The target is an Immunity protein 35 domain-containing protein from Hymenobacter, possibly a single domain of it.

Target sequence: MLSFEEAYLIALCELEKLNANSYGDPYAVTDCVLVDKHILTKPYGWIFVYNSKRFLETKDIGYGLLGNAPFIVNRYDGSVTVTSTAHELKHYLAEYEKEHGY

Starting minibinder sequence: SKEELIEEAKKEIKEAQKKGEPIDPADNPRVSREVKKAIREAEKEGKLLFVDDDDGIVVVETDDKLIFIVEKEGVNSVVIIPLN

A model of the two together, with the target as the first chain:
Amino acid sequence: MLSFEEAYLIALCELEKLNANSYGDPYAVTDCVLVDKHILTKPYGWIFVYNSKRFLETKDIGYGLLGNAPFIVNRYDGSVTVTSTAHELKHYLAEYEKEHGY
Amino acid sequence: SKEELIEEAKKEIKEAQKKGEPIDPADNPRVSREVKKAIREAEKEGKLLFVDDDDGIVVVETDDKLIFIVEKEGVNSVVIIPLN
């Protein structure tokens, strides 16, 4: 089972991928950070939220991420599951829990 | 009117949120890039950028669409409503 600190390191690694993966796009956001106050703790893991650091500091939506879906780090195996912004987060958590028997 | 269309769209978004229905039918990275470009262009040109902090909704107008950015707990969803 992962500790929170191990899960947080996994989440940071996911952000490094996001920040690198928009290479060459002049409108890409490359300053993604975790939003610690919105981390949800569940018996099976944690849900991480991220956004642009510039947006969080300025509230200027021109710097914001769009479609920045939260992701789940599973406590038991460290797997990362990305949700979607099409529904509210609780919708995707319910699906995840049902699929895994949580 | 445009203001009435904006208010109707805001009501529909809030109702979908309450019911747990989809609020962003176009979860598409290409659309997100075009929206970000439109926002930056609108800011530079002083075009309409309507903000509703109480409801977490930002409205950006382009020539042919209204773009709603719905913020909740750090997550930005996009709703696009054509004007024509």

All structures and binding effects described here were computed, and none was measured.

### Round 1

The binder edits R40I/E43Y/K72G/E73D sent computed binding down, so the starting design remained the current lead. In that design, Arg40 lay against the target's Tyr27, Lys72 formed a salt bridge with its Glu88, Glu73 touched its His38, and Glu43 sat near its like-charged Asp60. The variant could not be placed reliably on the target. Losing the long, basic side chains may have hurt, but no single edit can be blamed.

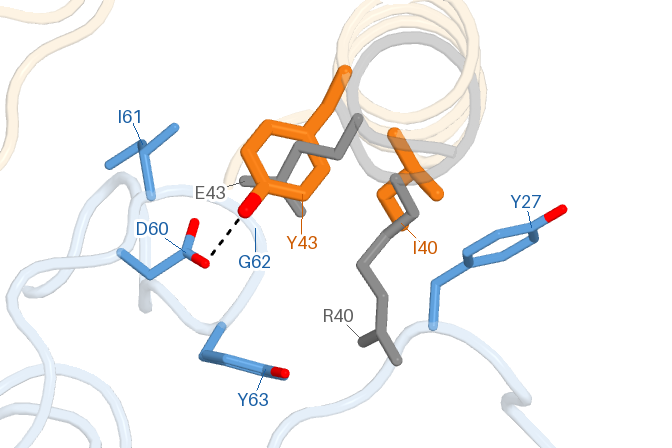
R40I and E43Y near the target's Tyr27 and Asp60 to Tyr63, with old side chains in gray, new ones in orange and target residues in blue. Here and below, any dashes link polar atoms that lie close in one sampled model; the text follows the consensus of the predictions, so the two can differ.

### Round 2

With V75A/N76Q, the modelled interface deteriorated and the pair was dropped. Both positions lie in the binder's third strand. Val75 had rested on the target's Pro70 and Thr85, while Asn76 touched target Leu66 and hydrogen bonded with Leu65, Gly67 and Asn68. Alanine offers less surface and glutamine moves the amide outward, but without a trustworthy pose either explanation is a guess.

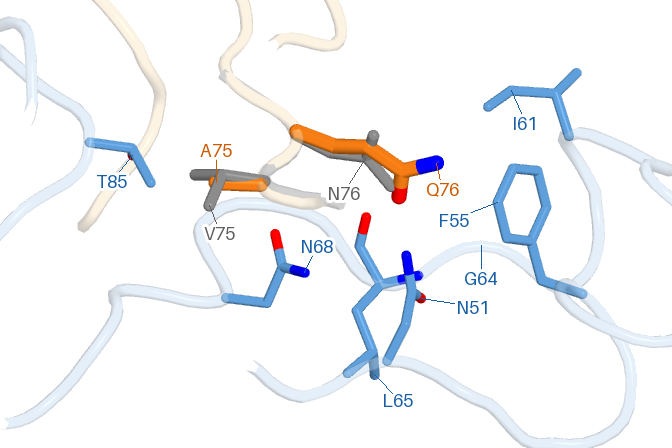
V75A and N76Q beside target residues including Phe55, Leu65, Asn68 and Thr85.

### Round 3

K72R/N76E left computed binding about level and was not kept. The binder's Arg72 traded the salt bridge for hydrogen bonds to the backbone of target Thr85 and His87. Glu76 preserved the main-chain bonds to target Gly67 and Asn68 and reached Asn51 and Phe55. Meanwhile binder Glu73 left the target's His38, and Gly74 lost its bond to target Asn51. Gains and losses apparently cancelled.

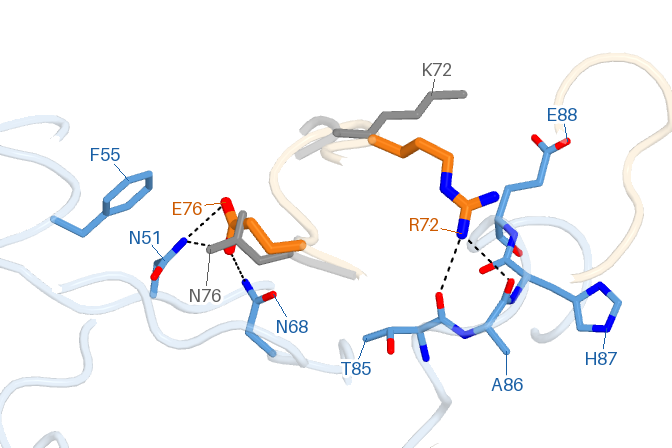
K72R and N76E with target residues including Asn51, Phe55 and Thr85 to Glu88.

### Round 4

E43P made no appreciable difference to the score, and the current lead stood. Proline removed the negative charge near the target's Asp60 but made no lasting contact of its own, and binder Asp27 lost a hydrogen bond to target Ser84. Proline also tends to strain a helix, which may have offset any relief from repulsion.

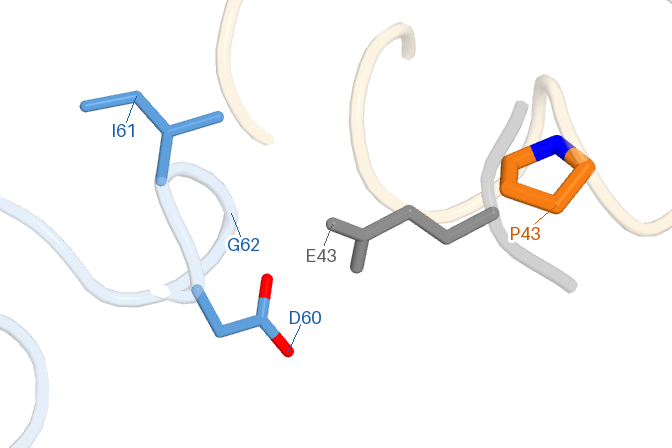
E43P next to the target's Asp60, Ile61 and Gly62.

### Round 5

Q17R/S32L/E43Q/V75T raised computed binding and became the current lead. In the binder's second helix, Leu32 settled onto the target's Leu66, which serine had only grazed, and Gln43 hydrogen bonded to target Asp60. Thr75 stayed on target Thr85 but left Pro70, and Arg17, like the glutamine before it, only brushed target Glu88. Extra hydrophobic cover and a neutral donor facing an acid are plausible reasons for the gain, though neither was tested alone.

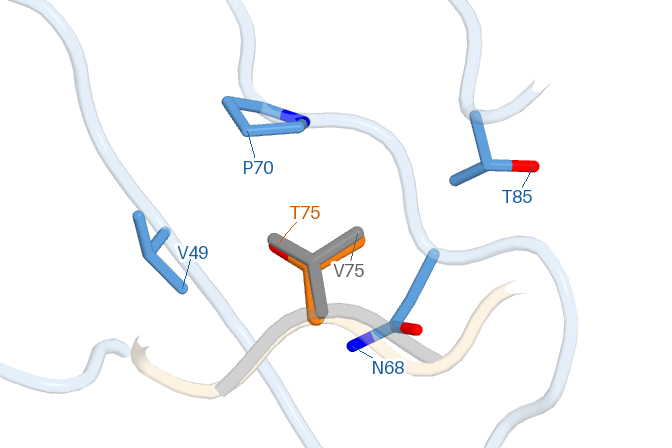
V75T among the target's Val49, Asn68, Pro70 and Thr85.

### Round 6

R17E/L32S/V59S/T75V was inferior by the score and was discarded. It reversed the binder edits at 32 and 75, giving up the leucine that covered target Leu66, and put an acid at 17, near target Glu88. Binder Val59 had no stable contact, although serine there might weaken the first strand. No dependable pose emerged to separate these possibilities.

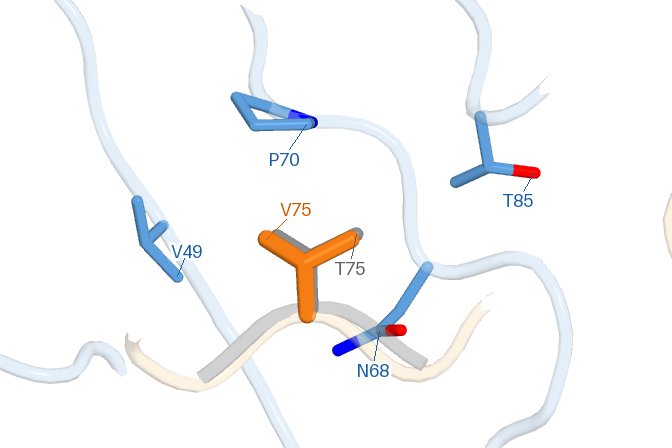
T75V with the target's Val49, Asn68, Pro70 and Thr85.

### Round 7

Computed binding fell with Q43Y/S77A, leaving the current lead in place. The binder's Gln43 had hydrogen bonded to target Asp60, and Ser77 had touched target Thr85. The new binding mode was too uncertain to read. Tyrosine at 43 had also featured in round 1, so the ring may fit poorly here, but both times it came with other edits.

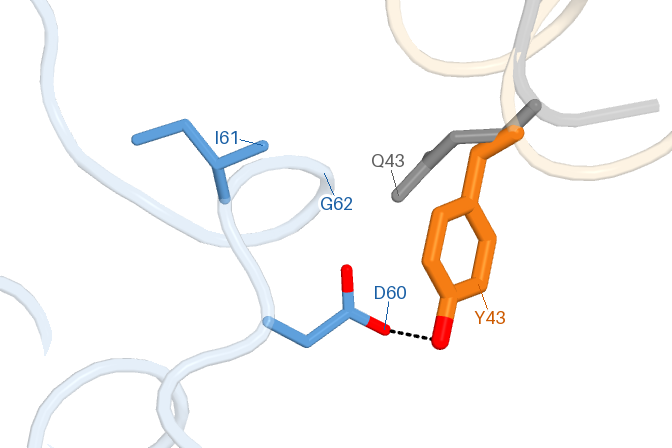
Q43Y facing the target's Asp60, Ile61 and Gly62.

### Round 8

After K19E/I39V, the modelled interface was poorer, and neither edit was kept. Binder Lys19 had no regular partner on the target, whereas Ile39 leaned on the target's Leu66. Valine is one carbon smaller and may fill that space less well. The charge reversal could also matter against this acidic target, and the model gave no reliable placement to decide between them.

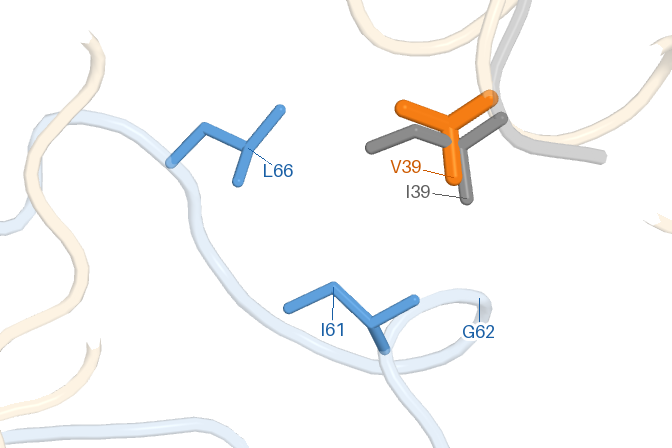
I39V close to the target's Ile61, Gly62 and Leu66.

### Round 9

K36I/R40K/N76D/V78S drove computed binding sharply down and was rejected. The binder's Lys36 and Arg40 had both lain on target Tyr27 and bonded to the backbone at target Gly62, while Asn76 and Val78 had covered target Leu66. The edits thus disturbed the helix and the strand together, bringing a charge and a small polar group to a hydrophobic patch. That may account for the drop, though the complex could not be modelled with confidence.

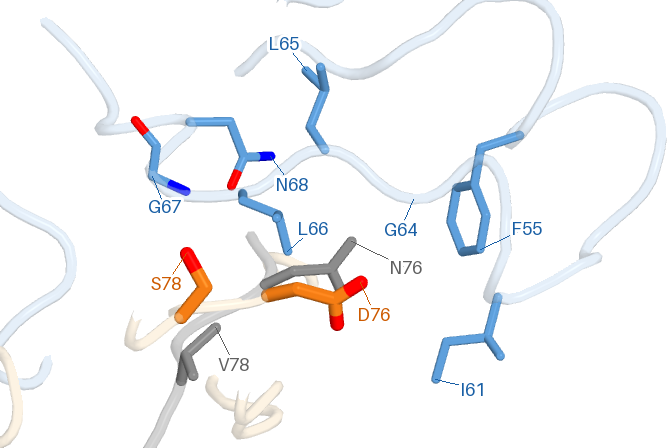
N76D and V78S beside the target's Phe55, Ile61 and Gly64 to Asn68.

### Round 10

V58T was superior by the score and gave a new current lead. Val58, in the binder's first strand, had no persistent target contact, and threonine only skimmed the target's Ile61. The salt bridge from binder Lys72 to target Glu88 also disappeared. The contacts do not explain this gain, even though it came from a single edit.

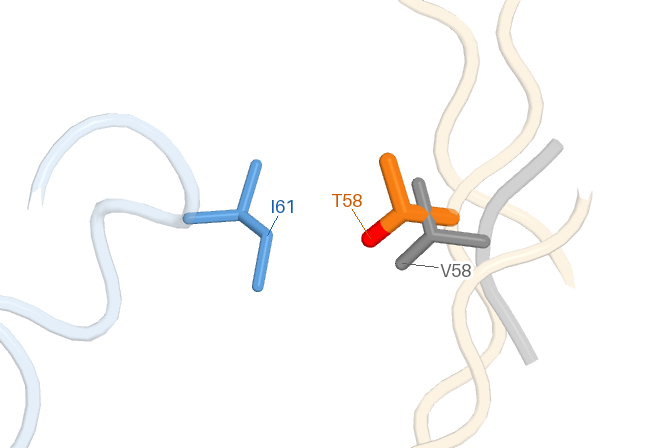
V58T and the target's Ile61.

### Round 11

A26E lowered computed binding, so alanine was retained. Ala26, in a binder loop, had fitted against the target's Thr85 and Ala86, and glutamate held neither contact. Binder Lys36 also came off target Leu66, although Lys72 regained its salt bridge. A small nonpolar side chain probably suits this close approach better than a long charged one that prefers water.

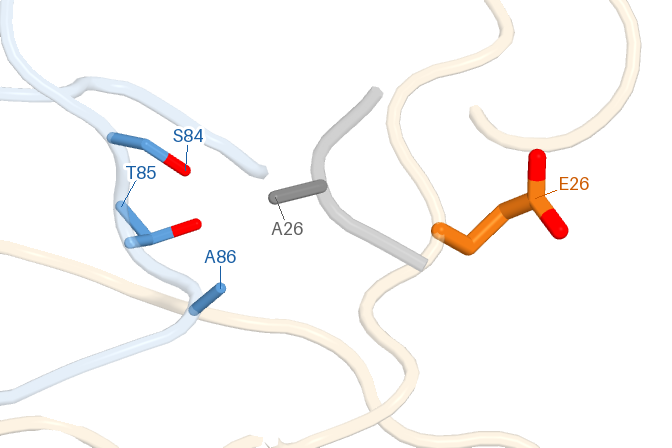
A26E alongside the target's Ser84, Thr85 and Ala86.

### Round 12

The modelled interface improved with A9K/N76L, and both edits were carried forward. Binder position 9 made no sustained contact before or after. Leu76 gave up asparagine's hydrogen bond to target Leu65, kept the main-chain bonds to Gly67 and Asn68, and added target Ile61 and Gly64 to its packing against Phe55 and Leu66. Binder Arg17 and Lys72 each formed a salt bridge with target Glu88, while Ile39 lost its hydrophobic contacts.

Leucine filling a greasy pocket is the likeliest explanation, though it was not isolated. The pocket does not strictly require a hydrophobe, since glutamate was tolerated in round 3.

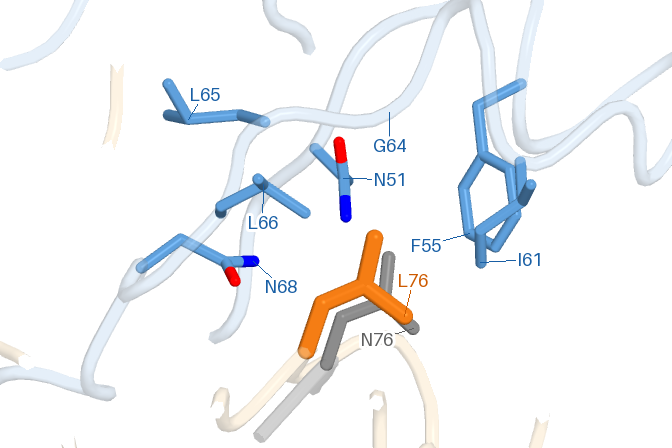
N76L surrounded by target residues including Phe55, Ile61, Gly64 and Leu66.

### Round 13

E3K/K44E/E73D took computed binding up and was adopted as the current lead. Binder positions 3 and 44 had no consistent target contact in either form, and Asp73 touched the target's His38 just as glutamate had. The contacts offer no clear reason for the gain. E73D had also been part of the losing set in round 1, a reminder that a combined result says little about each member.

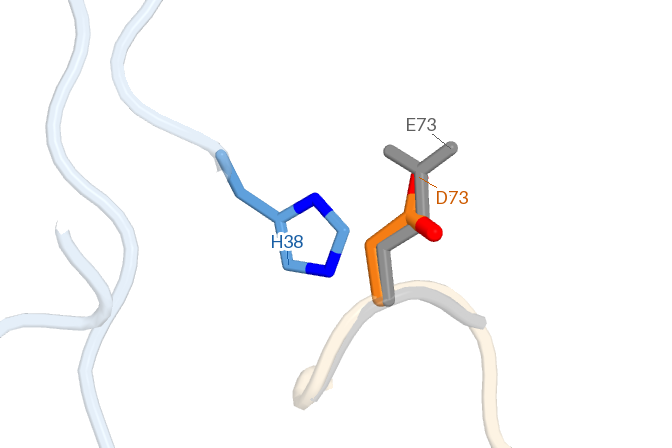
E73D beside the target's His38.

### Round 14

K36L/K72E came out superior by the score and took over as the current lead. The binder's Leu36 rested on target Gly62, giving up lysine's contact with Tyr27 and its bonds to the backbone of Gly62 and Gly64. Glu72 lost the salt bridge to target Glu88. However, binder Arg17 now lay along target His87 and hydrogen bonded to the backbone of Thr85 and Ala86. Removing a nearby positive charge may have let that arginine settle, or leucine may suit the exposed glycine backbone.

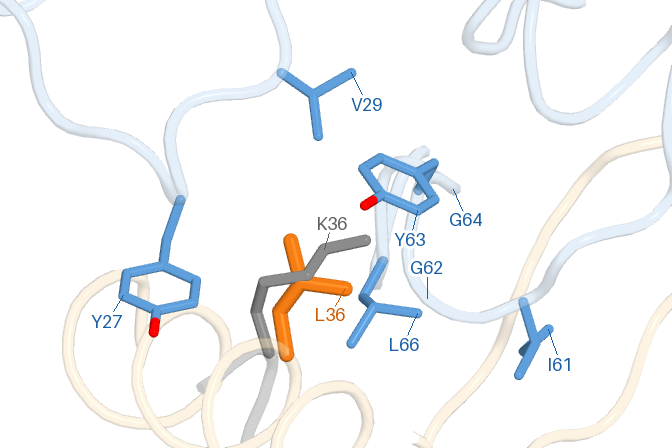
L36 replacing lysine (K36L) near target residues including Tyr27, Gly62, Gly64 and Leu66.

### Round 15

With L36Y/D73E, the modelled interface deteriorated badly, and the current lead was unchanged. The binder's Tyr36 reached target Val29, Leu65 and Leu66 and hydrogen bonded to the Leu66 backbone, while position 73 stayed on target His38. But binder Ile39 lost target Ile61, and Glu71 lost its salt bridge to target Lys59. The bulky ring may have shifted the binder, gaining local contacts at the expense of others, although the reversal at 73 could share the blame.

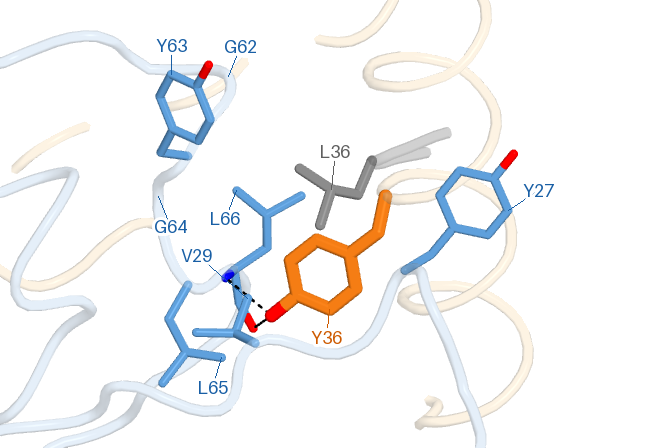
L36Y with target residues including Val29, Gly62, Leu65 and Leu66.

### Round 16

I23L/E71R brought computed binding down and was set aside. Binder Leu23 kept the main-chain hydrogen bond to target Ala86 but lost isoleucine's packing on it. Glu71 had rested on target Phe55 and paired with target Lys59, and arginine did neither. A positive charge facing that lysine is a plausible cause, with the change of shape at 23 perhaps contributing.

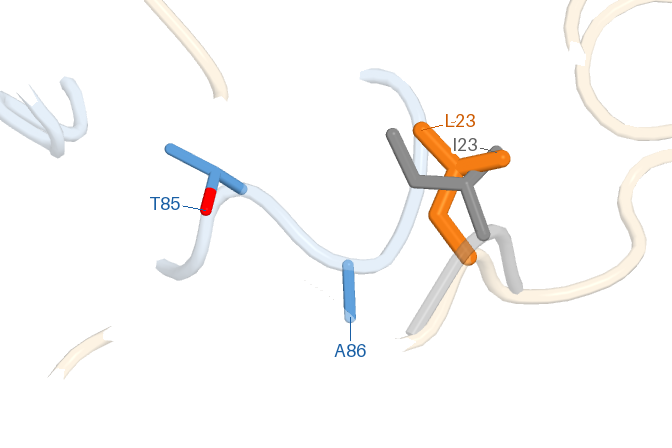
I23L next to the target's Thr85 and Ala86.

### Round 17

Computed binding was essentially unchanged by E21D, which was not carried forward. Either acid in this binder loop made only glancing contact with the target's Ala86 and His87. Shortening a side chain that did so little apparently mattered little.

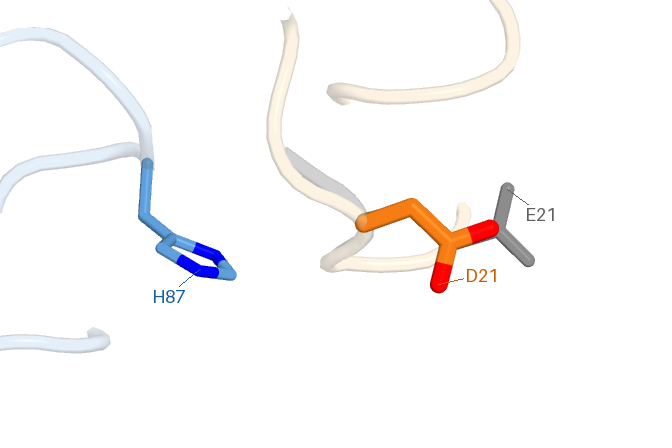
E21D near the target's His87.

### Round 18

R33H/R40Y was far inferior by the score and was dropped. Both binder arginines had lain against target Tyr27. Arg33 also formed a salt bridge with target Asp25, and Arg40 touched target Tyr63 and bonded to the backbone of Pro26 and Gly62. Histidine and tyrosine cannot match arginine's charge and array of hydrogen bond donors, which probably explains the loss, though there was no credible pose to inspect.

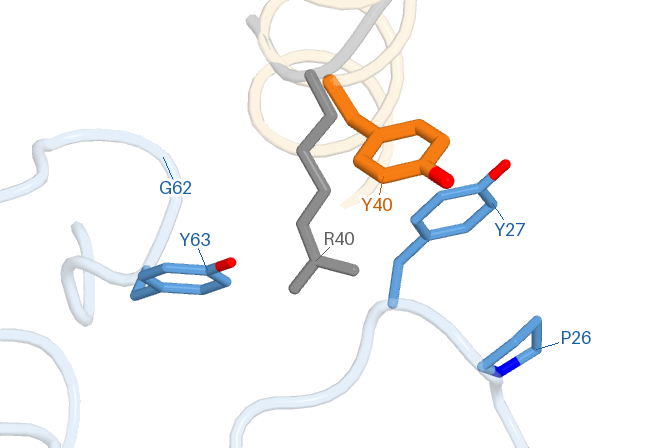
R40Y among the target's Pro26, Tyr27, Gly62 and Tyr63.

### Round 19

R17I caused a large fall in computed binding, so arginine stayed. Binder Arg17 had bonded to the backbone of target Thr85 and Ala86 and lain against His87 and Glu88, whereas isoleucine held no contact. The adjoining binder loop suffered too: Gly20 lost its bond to target His87, and Pro22 and Ile23 lost contacts with target Ala86. In this design, the arginine appears to hold that loop against the target.

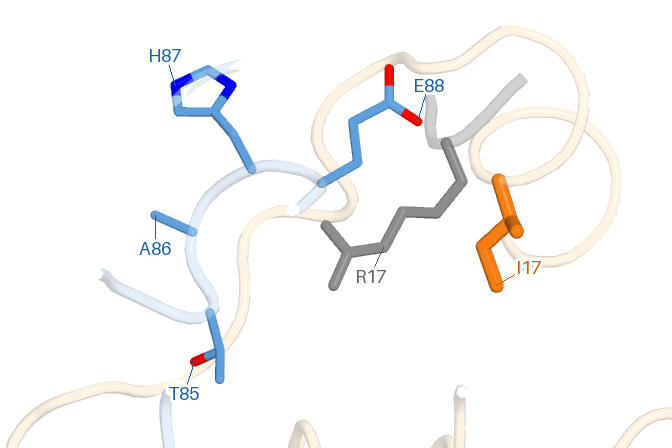
R17I opposite the target's Thr85, Ala86, His87 and Glu88.

### The final design

The best design was the one from round 14, carrying E3K/A9K/Q17R/S32L/K36L/E43Q/K44E/V58T/K72E/E73D/V75T/N76L. Its computed binding was far above that of the start, and its interface was predicted with confidence.

Final sequence: SKKELIEEKKKEIKEARKKGEPIDPADNPRVLREVLKAIREAQEEGKLLFVDDDDGITVVETDDKLIFIVEEDGTLSVVIIPLN

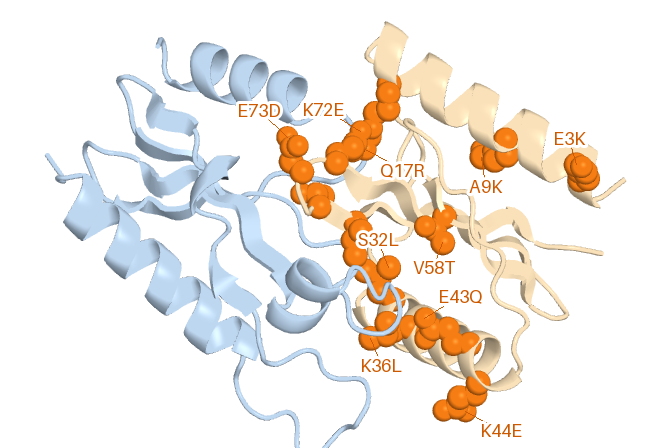
The final complex, with the target in pale blue, the binder in pale orange and side chains that differ from the start as orange spheres.

### What the target wants

The predictions favor hydrophobic cover for the target's Phe55, Ile61 and Leu66. Binder Leu76 touched each of them, supported by Leu32, Val35, Ile39, Ile69 and Val78, while the main chain at binder 74 and 76 bonded to target Asn51, Gly67 and Asn68.

Around that core, they favor long hydrogen bond donors: binder Arg33 and Arg40 at target Asp25, Tyr27 and Gly62, and Arg17 at target Thr85 to Glu88, next to the binder loop from Gly20 to Pro25. They also favor a neutral amide at binder 43 facing target Asp60, an acid at 71 facing target Lys59, and leucine at 36 over target Gly62.

The clearest things to avoid, each tested alone, are isoleucine in place of binder Arg17 and glutamate in place of Ala26. With less certainty, because the edits came in groups, the predictions also argue against tyrosine at binder 36, 40 or 43, a positive charge at 71, and smaller side chains at 32, 39 or 78.